A phenylalanine on a strand of transcription elongation factor GreA marked the site studied here, its aromatic ring offering a greasy surface to the helices of a 64-residue minibinder. None of the binders was made or assayed, and every structure and binding outcome was computed rather than measured.

The target sequence was: MEKYYLSRKNYEKLREDLTALKEIKAKLSLEIGEAAQQGDLRENAEYAAAKSRQEETLVKIQDLEQKLRNAQITDDIQVDKSEARIGATVTVHDISADIDFTYTLVGSMESNPEKGLLSVQSPLAVSILGKKEGEEFEAVLPKGKKMYKLVKLEYK

The starting binder was: QSREDLVVDAIEDLFIGDEEEDRTLRRLVRELYRRFPGKTPNELLAQLMREHPEARELYRRAQQ

This is the structural model for those sequences.
Amino acid sequence: MEKYYLSRKNYEKLREDLTALKEIKAKLSLEIGEAAQQGDLRENAEYAAAKSRQEETLVKIQDLEQKLRNAQITDDIQVDKSEARIGATVTVHDISADIDFTYTLVGSMESNPEKGLLSVQSPLAVSILGKKEGEEFEAVLPKGKKMYKLVKLEYK
Amino acid sequence: QSREDLVVDAIEDLFIGDEEEDRTLRRLVRELYRRFPGKTPNELLAQLMREHPEARELYRRAQQ
């Protein structure tokens, strides 16, 4: 079974589109039925056009139903904001110094110590990644090992 | 151990330098601590980078 990956927002959009298409199909079914009850073959162009539109609409409905049936919402799979990841703003407590530092975890090319932007490749950030708020951890820094506590974890 | 020493040590831990560079860095951070007694450690770090661009290389070494 082939999975169809999409965001929650896009999933709800497809469901709305499906509802609208089903309404169109119902309207077309009524139009076709009225034309057929007249029994007049001279209305073939109008009947054929409505029939063609209904067939197109049905194909679209079947396609959307298959996508929704096989859908996997990526928002639910990827986000575990209970842990420090790239993009998090963290406050870490240096336990021996009784000092707090606040950093935003960024990619190496975005690192900026003046703005508190800490590269995820730095020794300190490597120690912070995957940690949860309240967790004590050991960082292996250039000058030795130090004990920290992750005292605050936020995502903007 | 004084509060000043703890702050200087905690900031220095974020850098990589040889013996001379470490001594210089510690002196610079201590001077900033004394000049700006109301600044947080993050603010002192930012001030260090503004006033002493040479410290940026030592910081970058710590990030590889």

That phenylalanine, Phe101, and nearby Ile99 met the binder's first and third helices. Elsewhere the target presented two loops, one bearing Pro113 and Glu114, the other Pro142 and Lys143. Each variant was made from, and compared with, the best design up to that point, called the parent.

The binder with A10K was predicted to bind the target far less avidly than the parent. Ala10, in the binder's first helix, had rested against the target's Phe101, and with lysine there the complex could not be modelled reliably. A long, charged side chain probably found neither room nor a suitable partner beside the ring.

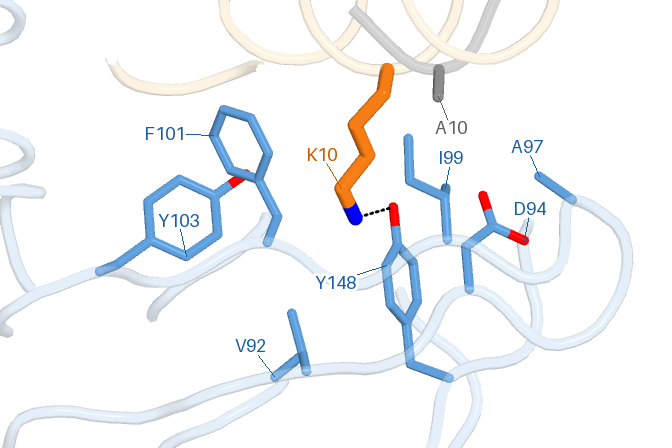
A10K is shown with the old side chain in gray, the new one in orange, and target residues including Ile99, Phe101 and Tyr103 in blue. In every panel, a dashed line is a polar contact in that particular model; the text counts only contacts that most of the models share.

For the binder carrying I16A, the computed association was favored over that of the parent, and this variant became the new parent. In the loop after the first helix, alanine touched the target's Pro142 just as isoleucine had. The binder also gained a backbone hydrogen bond from its Phe15 to the target's Lys143, and its Ala62 met Pro142. Trimming the branched side chain may have let the surfaces settle together.

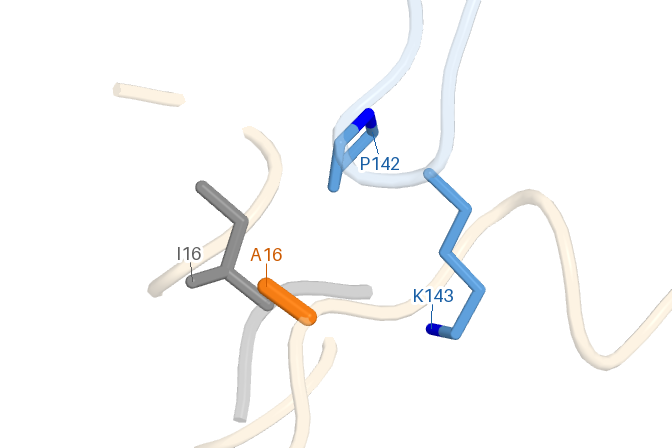
I16A is shown beside the target's Pro142 and Lys143.

With D13N, predicted binding held about level, and the parent was kept. Asp13, in the binder's first helix, had formed a salt bridge with the target's Lys146 while lying near the like charge of the target's Asp94. Asparagine still leaned on Lys146, but gave up both the attraction and the repulsion, which may have roughly cancelled.

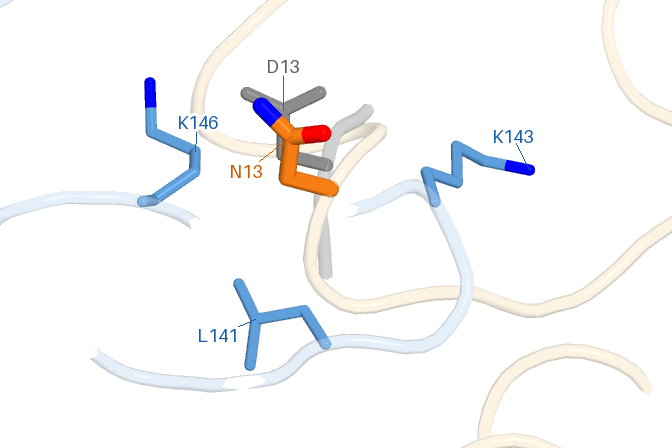
D13N is shown with the target's Leu141, Lys143 and Lys146.

Against the target, Y59K made for a much worse binder in the predictions. Tyr59, in the binder's fourth helix, had lain against the target's Pro113, whereas the lysine variant had no dependable placement. Aromatic rings pair well with proline, and a flexible, charged chain was presumably a poor substitute.

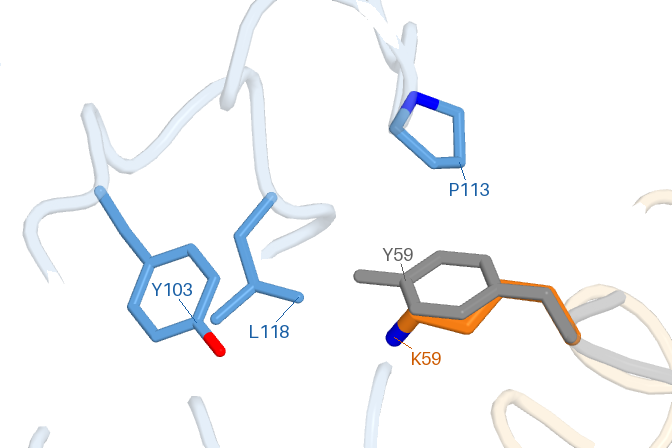
Y59K is shown with the target's Tyr103, Pro113 and Leu118.

The A10N variant was expected to bind much less avidly than the parent. Once again, replacing the alanine that faced the target's Phe101 left the binding arrangement uncertain. Since asparagine is neutral, charge alone could not explain both results at this position, and added size or polarity was the likelier cause.

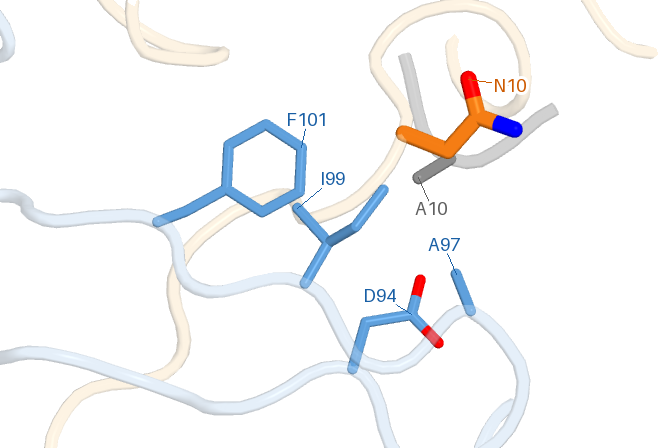
A10N, laid onto the earlier design's pose, is shown with the target's Asp94, Ala97, Ile99 and Phe101.

For the binder carrying D13A, modelled association was more favorable than the parent's, and the substitution was carried forward. Alanine kept contact with the target's Lys146 without the salt bridge or the repulsion from the target's Asp94, and the binder's Asp22 now nestled against the target's Lys143. Asparagine had removed the same charge to no benefit, so the gain plausibly came from alanine's small size or its strong preference for helices.

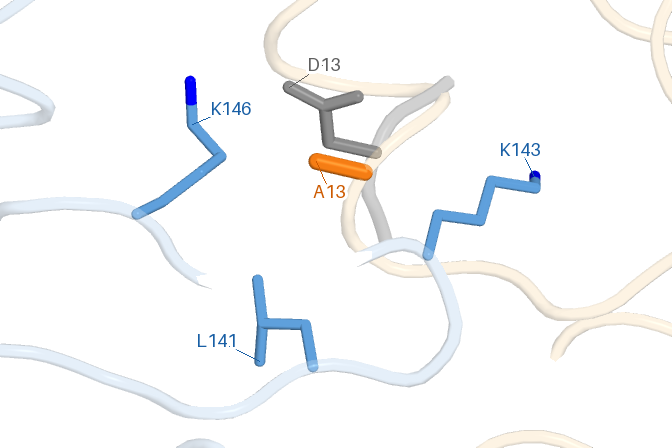
D13A is shown near the target's Leu141, Lys143 and Lys146.

With R3I, predicted binding worsened sharply. Arg3, early in the binder's first helix, had hydrogen-bonded to the backbone of the target's Asp98 and lain along its Ile99. Isoleucine made no lasting contact with the target, probably because it is shorter and has no side-chain donor to offer a backbone carbonyl.

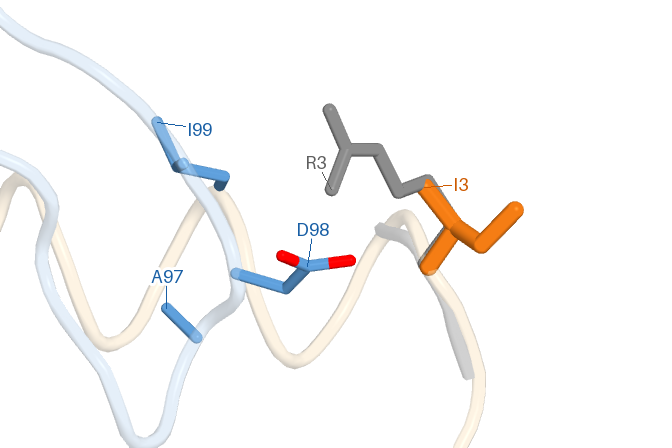
R3I is shown with the target's Ala97, Asp98 and Ile99.

L6R made for a better predicted binder and became part of the parent. Leu6, in the binder's first helix, had touched only the target's Ala97. Arginine kept that contact, hydrogen-bonded to the Ala97 backbone and reached the target's Ile99, which the binder's Ala10 now met too. Meanwhile the binder's Arg3 let go of the target's Asp98 and Ile99, and the binder's Glu12 lost its packing against the target's Lys143. Arginine seemed to suit this edge by combining a long aliphatic stem with a tip that donates hydrogen bonds.

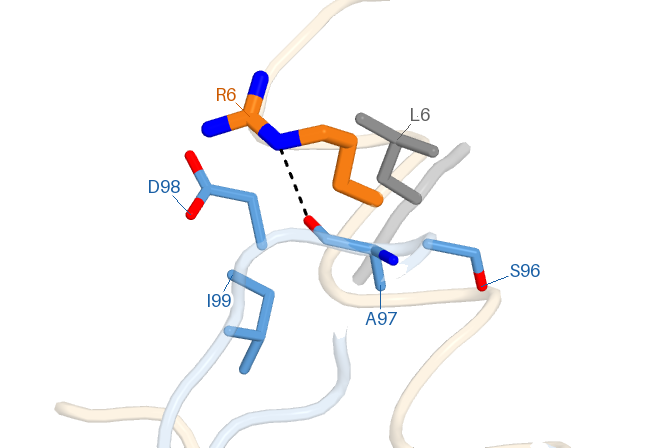
L6R is shown with the target's Ser96, Ala97, Asp98 and Ile99.

The binder with L25F was predicted to bind less avidly than the parent. Leu25, in its second helix, had only grazed the target's Lys143, and phenylalanine found no stable contact. The binder's Glu12 exchanged its salt bridge and backbone hydrogen bond with Lys143 for simple packing, while its Ala16 gained contact with the target's Pro142. The larger ring may have acted indirectly, disturbing the polar grip on that loop.

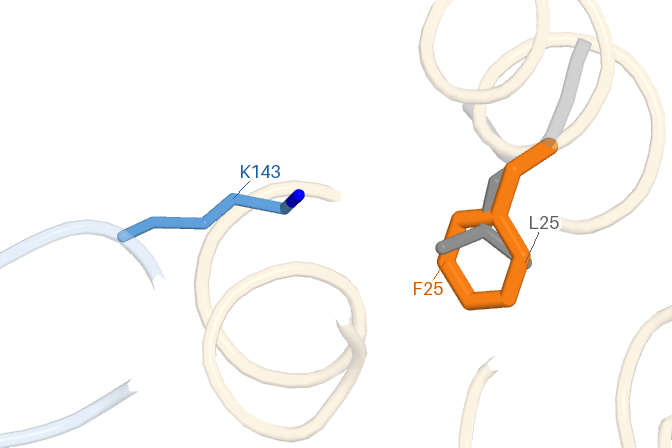
L25F is shown beside the target's Lys143.

For the binder carrying A62R, computed association was strongly disfavored relative to the parent. Ala62, in the binder's fourth helix, had sat against the target's Pro142, and arginine extended to Pro123 and Leu141 as well. The binder's Ala16 gained contact with Pro142, while its Asn42 lost packing against the target's Thr102. These contacts did not readily explain so large a decline, though crowding was one possibility.

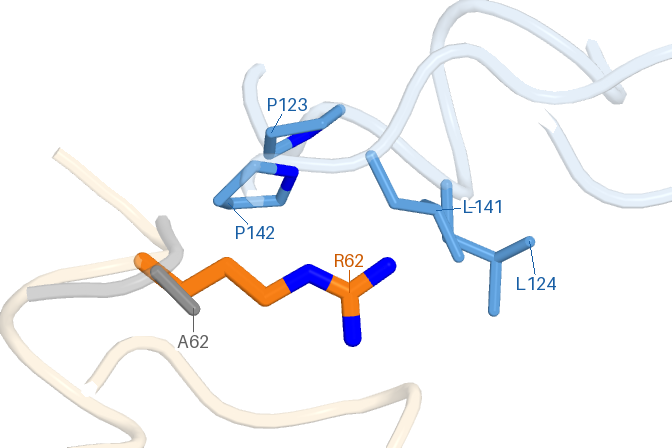
A62R is shown with the target's Pro123, Leu124, Leu141 and Pro142.

With N42R, modelled binding worsened. Asn42, in the binder's third helix, had fitted against the target's Phe101 and Thr102 and hydrogen-bonded to the Thr102 backbone. Arginine gave all this up and touched the target's Gly116 instead. A short amide apparently matched the edge of the strand in a way that the longer donor could not.

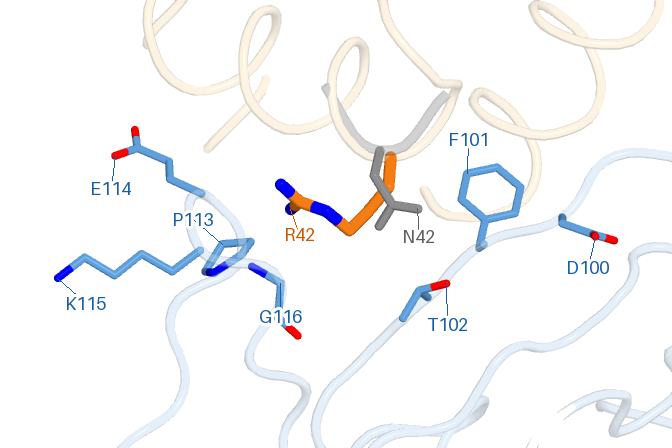
N42R is shown with target residues including Phe101, Thr102 and Gly116.

Against the target, R6E made for a far worse predicted binder. Glutamate still touched the target's Ala97, but lost the hydrogen bond to its backbone and the contact with neighboring Ile99. The binder's Arg3 returned to the target's Ala97, Asp98 and Ile99 without making up the loss. A carboxylate cannot donate to a carbonyl, and it was probably also unwelcome beside this aspartate-rich stretch of the target.

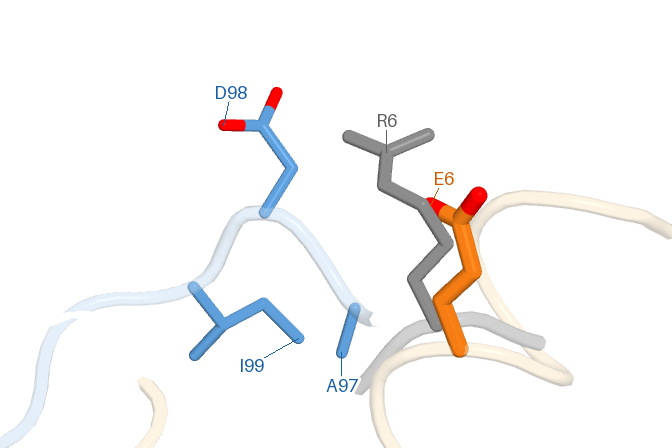
R6E is shown with the target's Ala97, Asp98 and Ile99.

The binder with P41A was expected to bind about as avidly as the parent, which was retained. Pro41, in the binder's third helix, had touched the target's Ile99 and Phe101. Alanine kept only Phe101, and the binder's Asp22 lost packing against the target's Lys143. A small nonpolar residue beside the ring appeared to be enough.

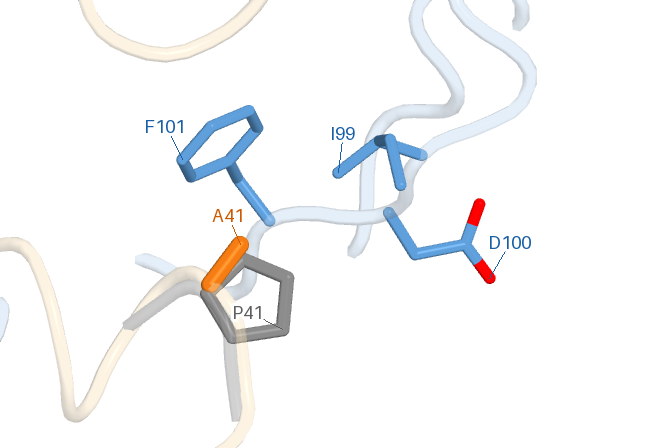
P41A is shown with the target's Ile99, Asp100 and Phe101.

For the binder carrying E12V, predicted association was on par with the parent, and the substitution was not adopted. Valine, in the first helix, lost glutamate's salt bridge to the target's Lys143 but preserved the backbone hydrogen bond to it. The binder's Met49 also slipped off the target's Glu114. The salt bridge seemed dispensable, as often happens when water competes for both charges.

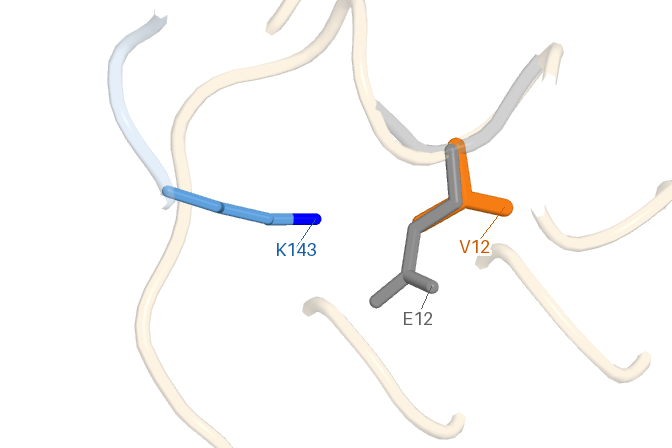
E12V is shown beside the target's Lys143.

With R50K, computed binding held roughly steady, and the parent stayed. Arg50, in the binder's third helix, had rested on the target's Glu114, which lysine merely brushed. Either that packing contributed little, or keeping a positive charge near the glutamate was sufficient.

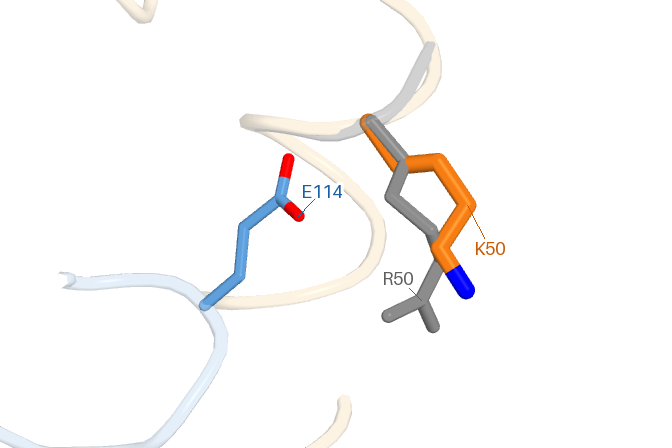
R50K is shown beside the target's Glu114.

N42L made for a worse binder in the predictions. Like arginine before it, leucine touched the target's Gly116 and lost the contacts with Phe101 and Thr102, including the hydrogen bond. Leucine is close to asparagine in size, which suggested that the missing amide mattered more than length alone.

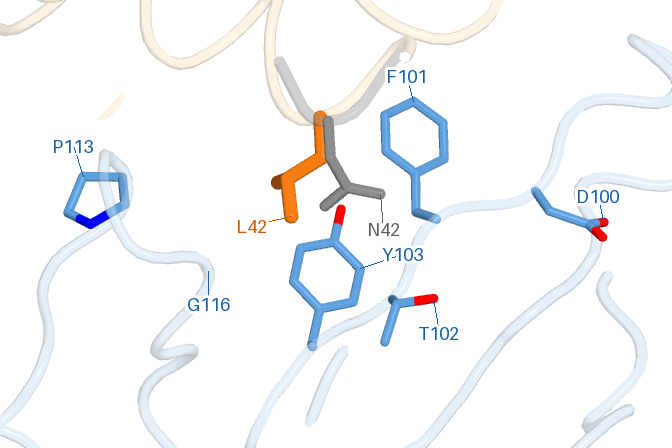
N42L is shown with target residues including Phe101, Thr102, Tyr103 and Gly116.

The P41F variant was predicted to bind far less avidly than the parent. The new ring touched the target's Ile99 and Phe101 as proline had, but the binder's Ala10 lost both partners and its Ile11 lost Phe101. Gains elsewhere, between the binder's Ala16 and Arg50 and the target's Pro142 and Glu114 respectively, did not compensate. As alanine had been tolerated here, the likely problem was bulk that wedged the first helix away from the strand.

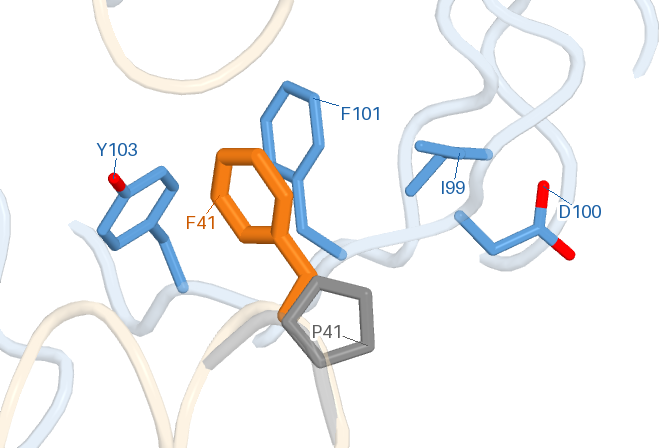
P41F is shown with the target's Ile99, Asp100, Phe101 and Tyr103.

For the binder carrying L14P, modelled association was disfavored relative to the parent. Leu14, late in the binder's first helix, had pressed on the target's Phe101, whereas proline only skimmed the target's Leu141 and Pro142. The binder's Glu12 lost its polar links to the target's Lys143, although its Ala16 gained a backbone hydrogen bond there, and its Asn42 lost packing against the target's Thr102. Proline lacks a backbone amide hydrogen and may have distorted the helix end while also removing a hydrophobic contact.

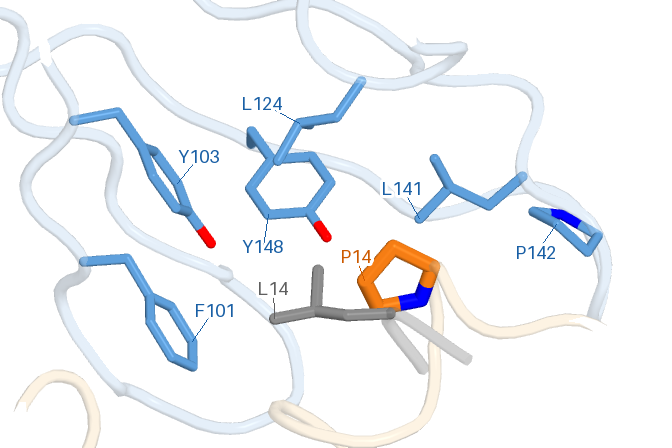
L14P is shown with target residues including Phe101, Leu141 and Pro142.

The best design overall carried L6R, D13A and I16A. It was predicted to bind far better than the start, and its interface was modelled with confidence.

Its sequence was: QSREDRVVDAIEALFAGDEEEDRTLRRLVRELYRRFPGKTPNELLAQLMREHPEARELYRRAQQ

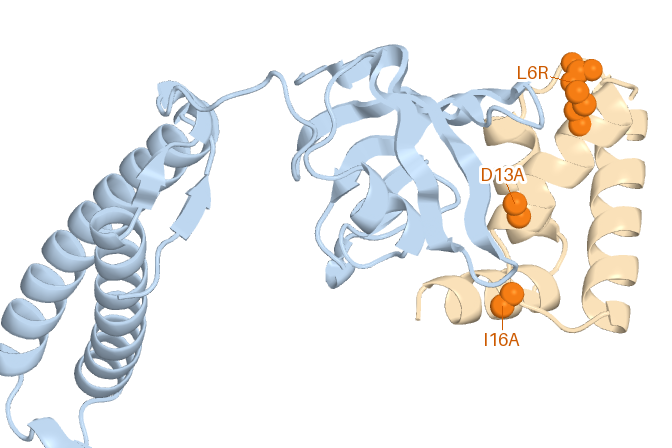
The whole final complex is shown with the target in pale blue, the binder in pale orange, and the side chains changed by L6R, D13A and I16A as orange spheres.

The predictions favored a closely fitted, mostly nonpolar surface around the target's Ile99 and Phe101, supplied by the binder's Val7, Ala10, Ile11, Leu14 and a small residue, proline or alanine, at position 41. Beside it they favored side chains able to hydrogen-bond to the target's backbone, with arginine at binder position 6 reaching Ala97 and asparagine at 42 reaching Thr102. The binder's Arg3 was much preferred to isoleucine, at least before Arg6 was present. Farther out, they favored the binder's Tyr59 against the target's Pro113, and alanines at binder positions 13, 16 and 62 facing the target's Lys146 and Pro142, while positions 12 and 50 each tolerated the replacement tried.

The changes to avoid, by the same predictions, were larger polar residues at binder position 10, added bulk at 25, 41 or 62, negative charge at 6, proline at 14, lysine at 59 and loss of the amide at 42.